Client: This site mixes acidic side chains with greasy patches, mostly on helices. How does a binder cover the hydrocarbon while giving the carboxylates polar partners?

Consultant: That is the problem posed by this pentatricopeptide repeat-containing protein from Salix, of which we may have just one domain. Every structure and binding outcome here is computed rather than measured.

Client: The target sequence is: MVQKGVEMDCRSFVFTFKACEQFLGVLEGKSVHCVVWKMGFVYTLLVQNSLAHFYGMQGCLGLARQVFDEISERDIVSWTSMINGYSMHKWYDEAVKLFESMLMHSDVKPNEVTMIAVLSSCSQEGFEIGEDFSQVRKNKEYDS

The starting binder, a nanobody, is: EVQLVESGGGLVQAGGSLRLSCVASGITRLSVYMAWYRQPPGNERDWVATILIRSTYYADSVKGRFTVSRDNAKNTLYLQMNSLEPEDTATYYCWDYFRDIWGQGTLVTVSS

Folding the sequences together gives this model.
Amino acid sequence: MVQKGVEMDCRSFVFTFKACEQFLGVLEGKSVHCVVWKMGFVYTLLVQNSLAHFYGMQGCLGLARQVFDEISERDIVSWTSMINGYSMHKWYDEAVKLFESMLMHSDVKPNEVTMIAVLSSCSQEGFEIGEDFSQVRKNKEYDS
Amino acid sequence: EVQLVESGGGLVQAGGSLRLSCVASGITRLSVYMAWYRQPPGNERDWVATILIRSTYYADSVKGRFTVSRDNAKNTLYLQMNSLEPEDTATYYCWDYFRDIWGQGTLVTVSS
């Protein structure tokens, strides 16, 4: 049920998308997507990341990518969610291509979760890659 | 300890070819993001080529003449340089993006 004219903060939408992912379905998530668009929250990074993650987890990779592409300042969650969505649904070539775009066209550095998704995709395509990403240049405190 | 060592530099006539190697030690696999840079005498270090998982990228000044490649079994990065010009004279370095380490460099001199 849509709550009329009420200040629903971004955290409430994040929880709602999580519930759609775990308990409801893609149709309910699309309805929430319409609500966040109508209420003017659709351009909040937190909401955009939740949408891309939701559609990615549901296998709606085209919709996930549309949301991802609309993000003006993508963060590590933006990139990793989309890459992981591709990897989990066996779009390995797209996962690798997006990762390479992250490296060449952004200032965002991959983390351990990013690299796990990429390594999984590379293994399925027969590529071997670097063994020690715990030494990622800009995230020296990142350690798994 | 991870270490990068370039080799294959030397003196070559214009129009000639050289193949540079960068051997990585202390690891079992090269990083997914490796690059070649060069430093002409008295100038700043310039980007030459990058190799990722599936893609390669080149500076406009070397495109079509240089080819970056890798042999992961040998932990070696290569730079094949063809149709060399005097402007290619520089010390060439390999770079590991994730570890932020550089090799010692190998000097390439192209005479007219």

With each chain numbered sequentially, not by an antibody scheme, what does Ile27→Val do in the binder's CDR1?

Consultant: It ranks level with the start, which remains the running best. Neither side chain holds a steady target contact, so removing a carbon probably matters little. Nearby, binder Arg29 loses its salt bridge to target Glu128, at no evident cost.

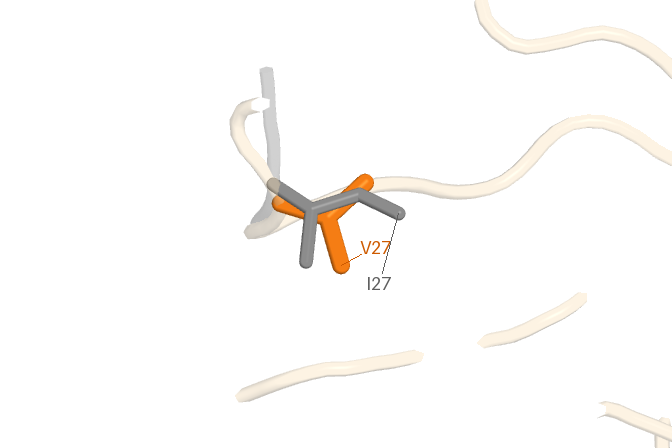
Ile27→Val, with the old binder overlaid on the new pose and no target residue near enough to draw; close-ups show old side chains in gray, new ones in orange and target residues in blue. Dashes in these pictures mark polar contacts in a single prediction; the discussion ignores those that don't recur across predictions.

Client: What about Arg54→Asn in CDR2?

Consultant: It is predicted to bind worse and is dropped. The arginine forms salt bridges with target Asp93 and Glu125, lies against Val96 and Phe127, and hydrogen-bonds through its backbone to Glu100. Asparagine is shorter and neutral, but the variant has no reliable pose, so which loss matters is unclear.

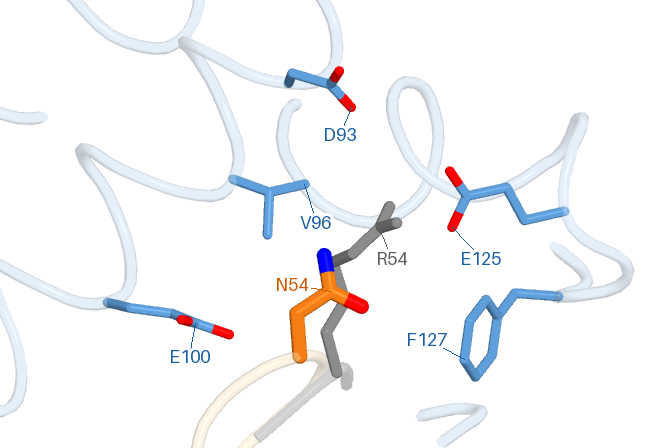
Arg54→Asn, with target Asp93, Val96, Glu100, Glu125 and Phe127.

Client: And Arg99→Gly in CDR3?

Consultant: That is predicted to be tolerated, without a gain worth keeping. Arginine only grazes target Asp132 and Gln135, and glycine makes no lasting contact, so there seems little to lose in this pose. Binder Arg29 again gives up its salt bridge.

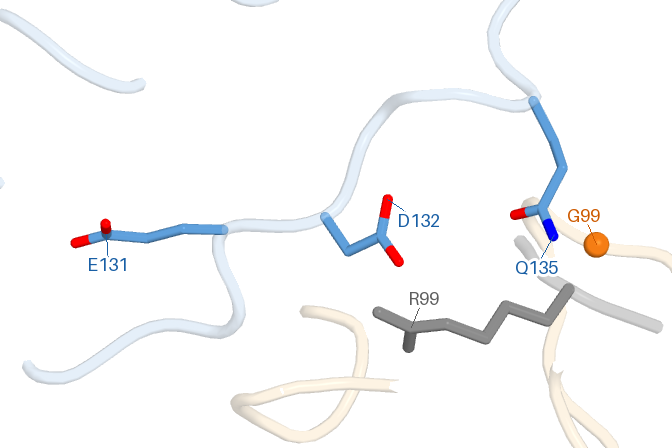
Arg99→Gly, with target Glu131, Asp132 and Gln135.

Client: How does Thr28→Asn fare in CDR1?

Consultant: The ranking hardly moves, so threonine stays. Its hydrogen bond to target Glu131 disappears, as does binder Arg29's salt bridge, and asparagine finds no steady partner. Water competes for exposed polar groups, which may make such bonds cheap to lose.

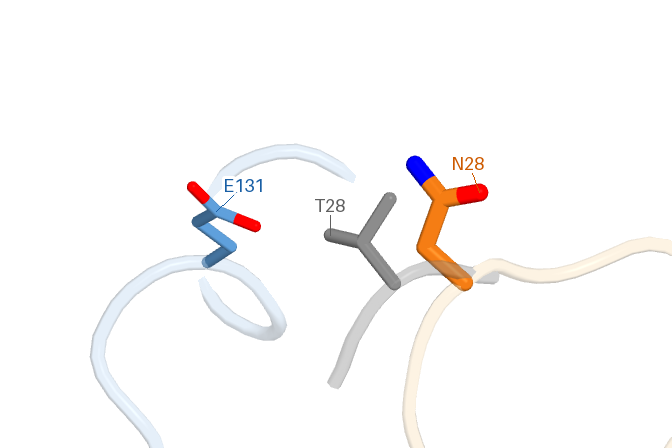
Thr28→Asn, with target Glu131.

Client: What happens with Trp95→Asn in CDR3?

Consultant: It is computed to be neutral and is not kept. Neither residue engages the target consistently, which probably explains why so large a change passes unnoticed. Binder Arg29's salt bridge drops out here too.

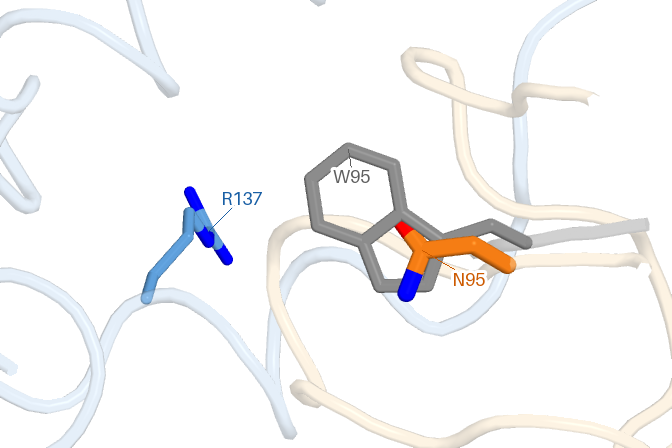
Trp95→Asn, with target Arg137.

Client: And Leu30→Phe in CDR1?

Consultant: There is no predicted gain or loss, and the start remains the running best. Leucine has no steady contact, while the ring just brushes target Gly130 and Gln135. The pose shifts: binder Tyr33 picks up target Met104, and binder Phe98 leaves target Val136, perhaps an even trade.

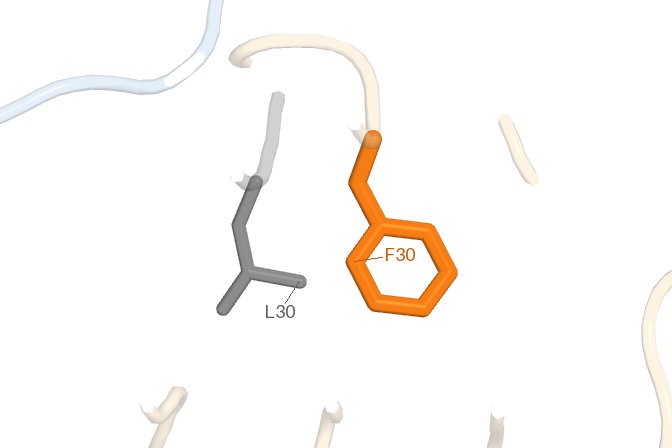
Leu30→Phe, with no target residue close enough to draw.

Client: What does Arg54→Thr do in CDR2?

Consultant: It is predicted to be tolerated, though not adopted. The salt bridges to target Asp93 and Glu125 go, along with the Val96 contact. Threonine keeps the Phe127 packing and the backbone bond to Glu100, and adds a side-chain hydrogen bond to Glu100. Binder Asn72 also engages target Glu128 more closely as Arg29's salt bridge lapses. So positive charge at 54 appears dispensable, and threonine may compensate in a way asparagine cannot.

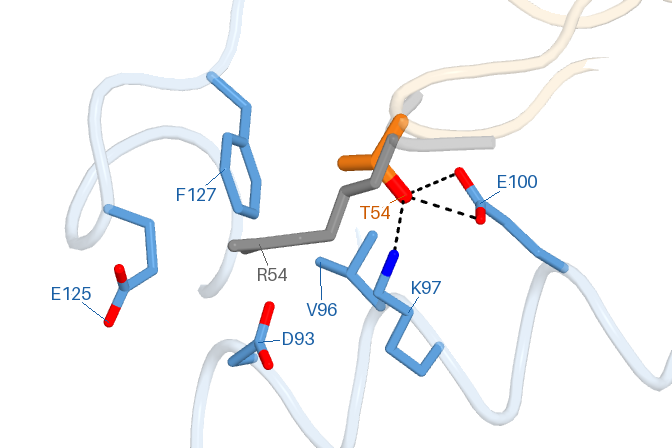
Arg54→Thr, with target Asp93, Val96, Lys97, Glu100, Glu125 and Phe127.

Client: What about Thr50→Tyr, also in CDR2?

Consultant: It ranks far lower and is discarded. Threonine only skims target Met104, and the tyrosine variant cannot be placed with confidence. The ring may crowd the interface or disturb the loop, but no contacts establish that.

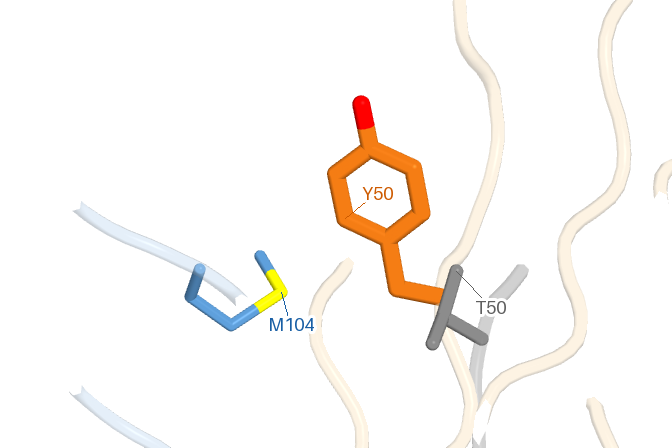
Thr50→Tyr, with target Met104.

Client: And Thr28→Val in CDR1?

Consultant: This ranks alongside the running best without replacing it. Valine swaps the hydroxyl for a methyl, reducing the hydrogen bond with target Glu131 to a glancing touch. Binder Val32 meanwhile gains packing and a backbone bond with target Asp132. As with asparagine, the threonine hydroxyl looks optional.

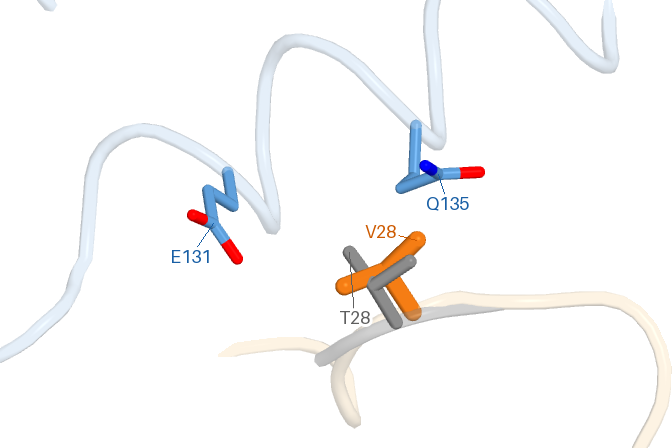
Thr28→Val, with the old binder overlaid on the new pose and target Glu131 and Gln135 drawn.

Client: How does Leu52→Phe do in CDR2?

Consultant: It brings a large predicted loss, so leucine stays. Leucine rests against target Glu100 and Met104, whereas phenylalanine yields no trustworthy pose. Both are hydrophobic, so I suspect shape: a broad, rigid ring may not fit where the branched chain does.

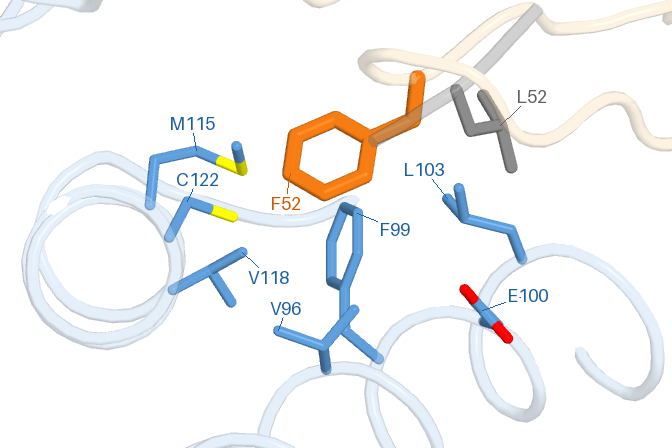
Leu52→Phe, with target residues including Val96, Phe99, Glu100, Leu103 and Met115.

Client: And Ile27→Leu in CDR1?

Consultant: The predicted effect is negligible, and it is left behind. Position 27 still has no steady target contact. Binder Val32 gains a backbone bond to target Glu131, and binder Phe98 packs against that glutamate, but new contacts need not raise the ranking.

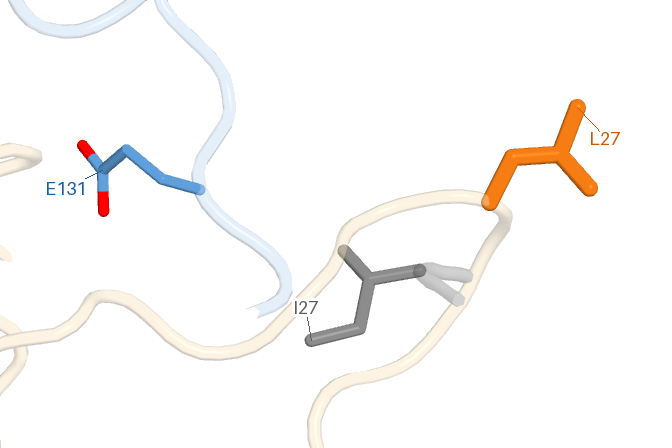
Ile27→Leu, with target Glu131.

Client: What does Tyr57→Asp do in CDR2?

Consultant: It is predicted to bind better and becomes the running best. Tyrosine lies against target Met104, which aspartate hardly reaches, so local contacts don't explain the gain. The pose shifts, however. Binder Arg29 gains a backbone bond to target Glu131, while binder Ser31 and the Val32 backbone bond to target Asp132. Arg29's salt bridge and Arg54's packing against target Phe127 are lost. Removing the ring may let CDR1 settle against the acidic surface.

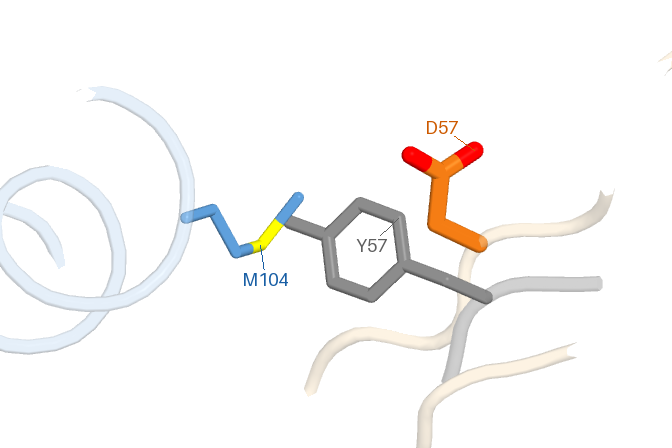
Tyr57→Asp, with target Met104.

Client: On that background, what about Arg29→Ser in CDR1?

Consultant: It is computed to be unfavorable, so arginine is retained. Arginine leans on target Glu128 and bonds through its backbone to Glu131; serine instead touches Gly130 and bonds to its backbone. Binder Thr28 loses its backbone bond to Glu131, Ser31 its bond to Asp132, and Arg54 its salt bridge to Glu125. Added packing by binder Ile53, Arg54 and Tyr97 apparently cannot compensate. Since Arg29's own salt bridge is already absent, its value may lie in positioning the loop.

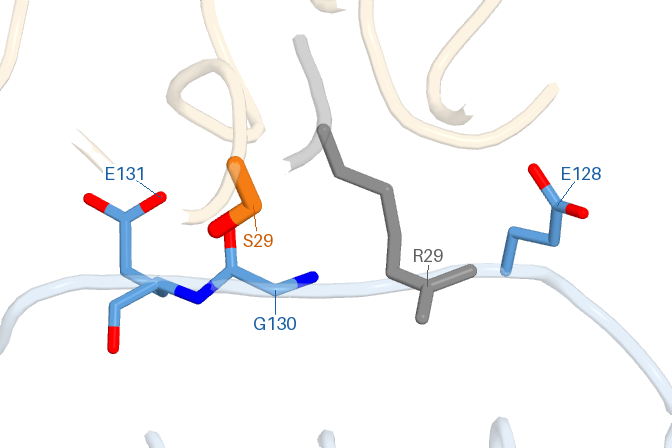
Arg29→Ser, with target Glu128, Gly130 and Glu131.

Client: And Ile53→Met in CDR2?

Consultant: It ranks far higher and joins Asp57 in the running best. Isoleucine packs against target Val96, Phe99 and Phe127, with a backbone bond to Glu100. Methionine keeps all that and adds packing with Glu100 and Cys122, probably because its longer, flexible chain fills this hydrophobic patch better. Binder Arg54 regains target Phe127, while binder Arg99 moves its salt bridge from target Glu131 to Asp132 and bonds to the Glu131 backbone.

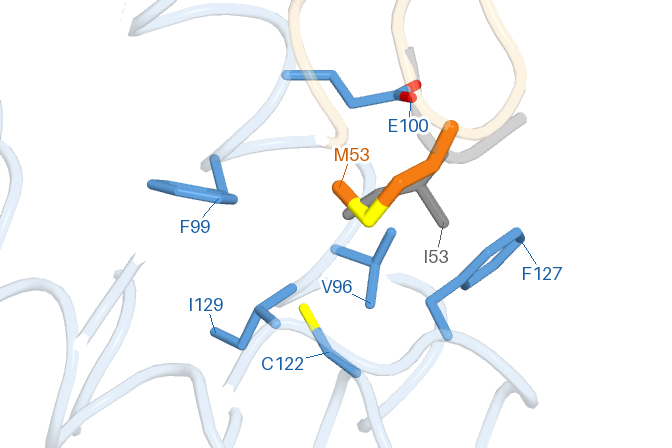
Ile53→Met, with target Val96, Phe99, Glu100, Cys122, Phe127 and Ile129.

Client: What about Tyr33→Met in CDR1?

Consultant: That is predicted to be damaging and is not kept. Both side chains lie against target Leu103, so the local contact offers no explanation. Elsewhere, binder Met53 loses its backbone bond to target Glu100, and binder Thr28 and Arg99 lose backbone-mediated bonds with Glu131, despite new contacts from binder Arg29, Val32 and Arg54. The rigid ring may help hold the loops in register.

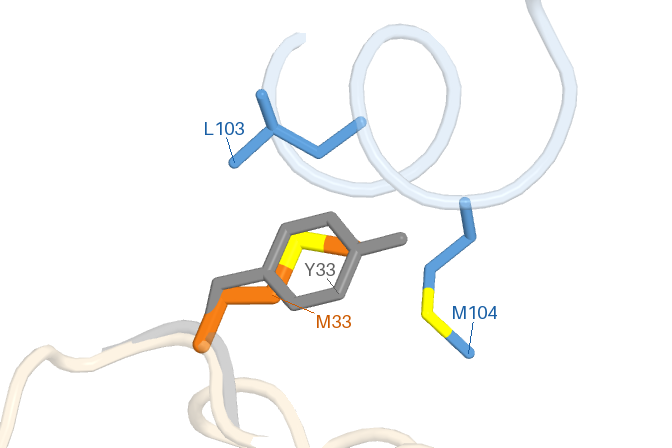
Tyr33→Met, with target Leu103 and Met104.

Client: Which design is best overall?

Consultant: The one combining Tyr57→Asp and Ile53→Met, which has a confidently modelled interface and is predicted to bind far better than the start. Its sequence is: EVQLVESGGGLVQAGGSLRLSCVASGITRLSVYMAWYRQPPGNERDWVATILMRSTDYADSVKGRFTVSRDNAKNTLYLQMNSLEPEDTATYYCWDYFRDIWGQGTLVTVSS

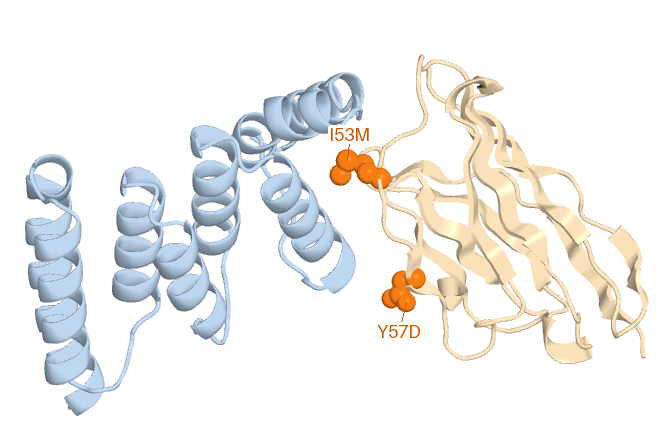
The final complex, with the target in pale blue, the binder in pale orange and the side chains that differ from the start as orange spheres.

Client: So what does this target want from a binder?

Consultant: The predictions favor a snug hydrophobic core in CDR2: flexible methionine at 53 against target Val96, Phe99, Cys122 and Phe127, and leucine at 52 beside target Leu103 and Met104. The backbone of binder residues 53 to 55 bonds to target Glu100. Position 54 accepts arginine or threonine in the starting pose, and 57 prefers aspartate to tyrosine, perhaps for its size.

In CDR1, they favor Arg29 and aromatic Tyr33, with Ser31 and the loop's backbone bonding to target Glu131 and Asp132. In CDR3, Phe98 covers target Pro110, Met115 and Val136, though no variant tests it. Arg99 pairs with target Asp132 in the final model, so its earlier tolerance of glycine may no longer hold.

The predictions argue against the aromatic substitutions at binder positions 50 and 52, asparagine at 54, serine at 29 and methionine at 33. Even on this acidic surface, they seem to reward fit and backbone hydrogen bonds more than any single salt bridge.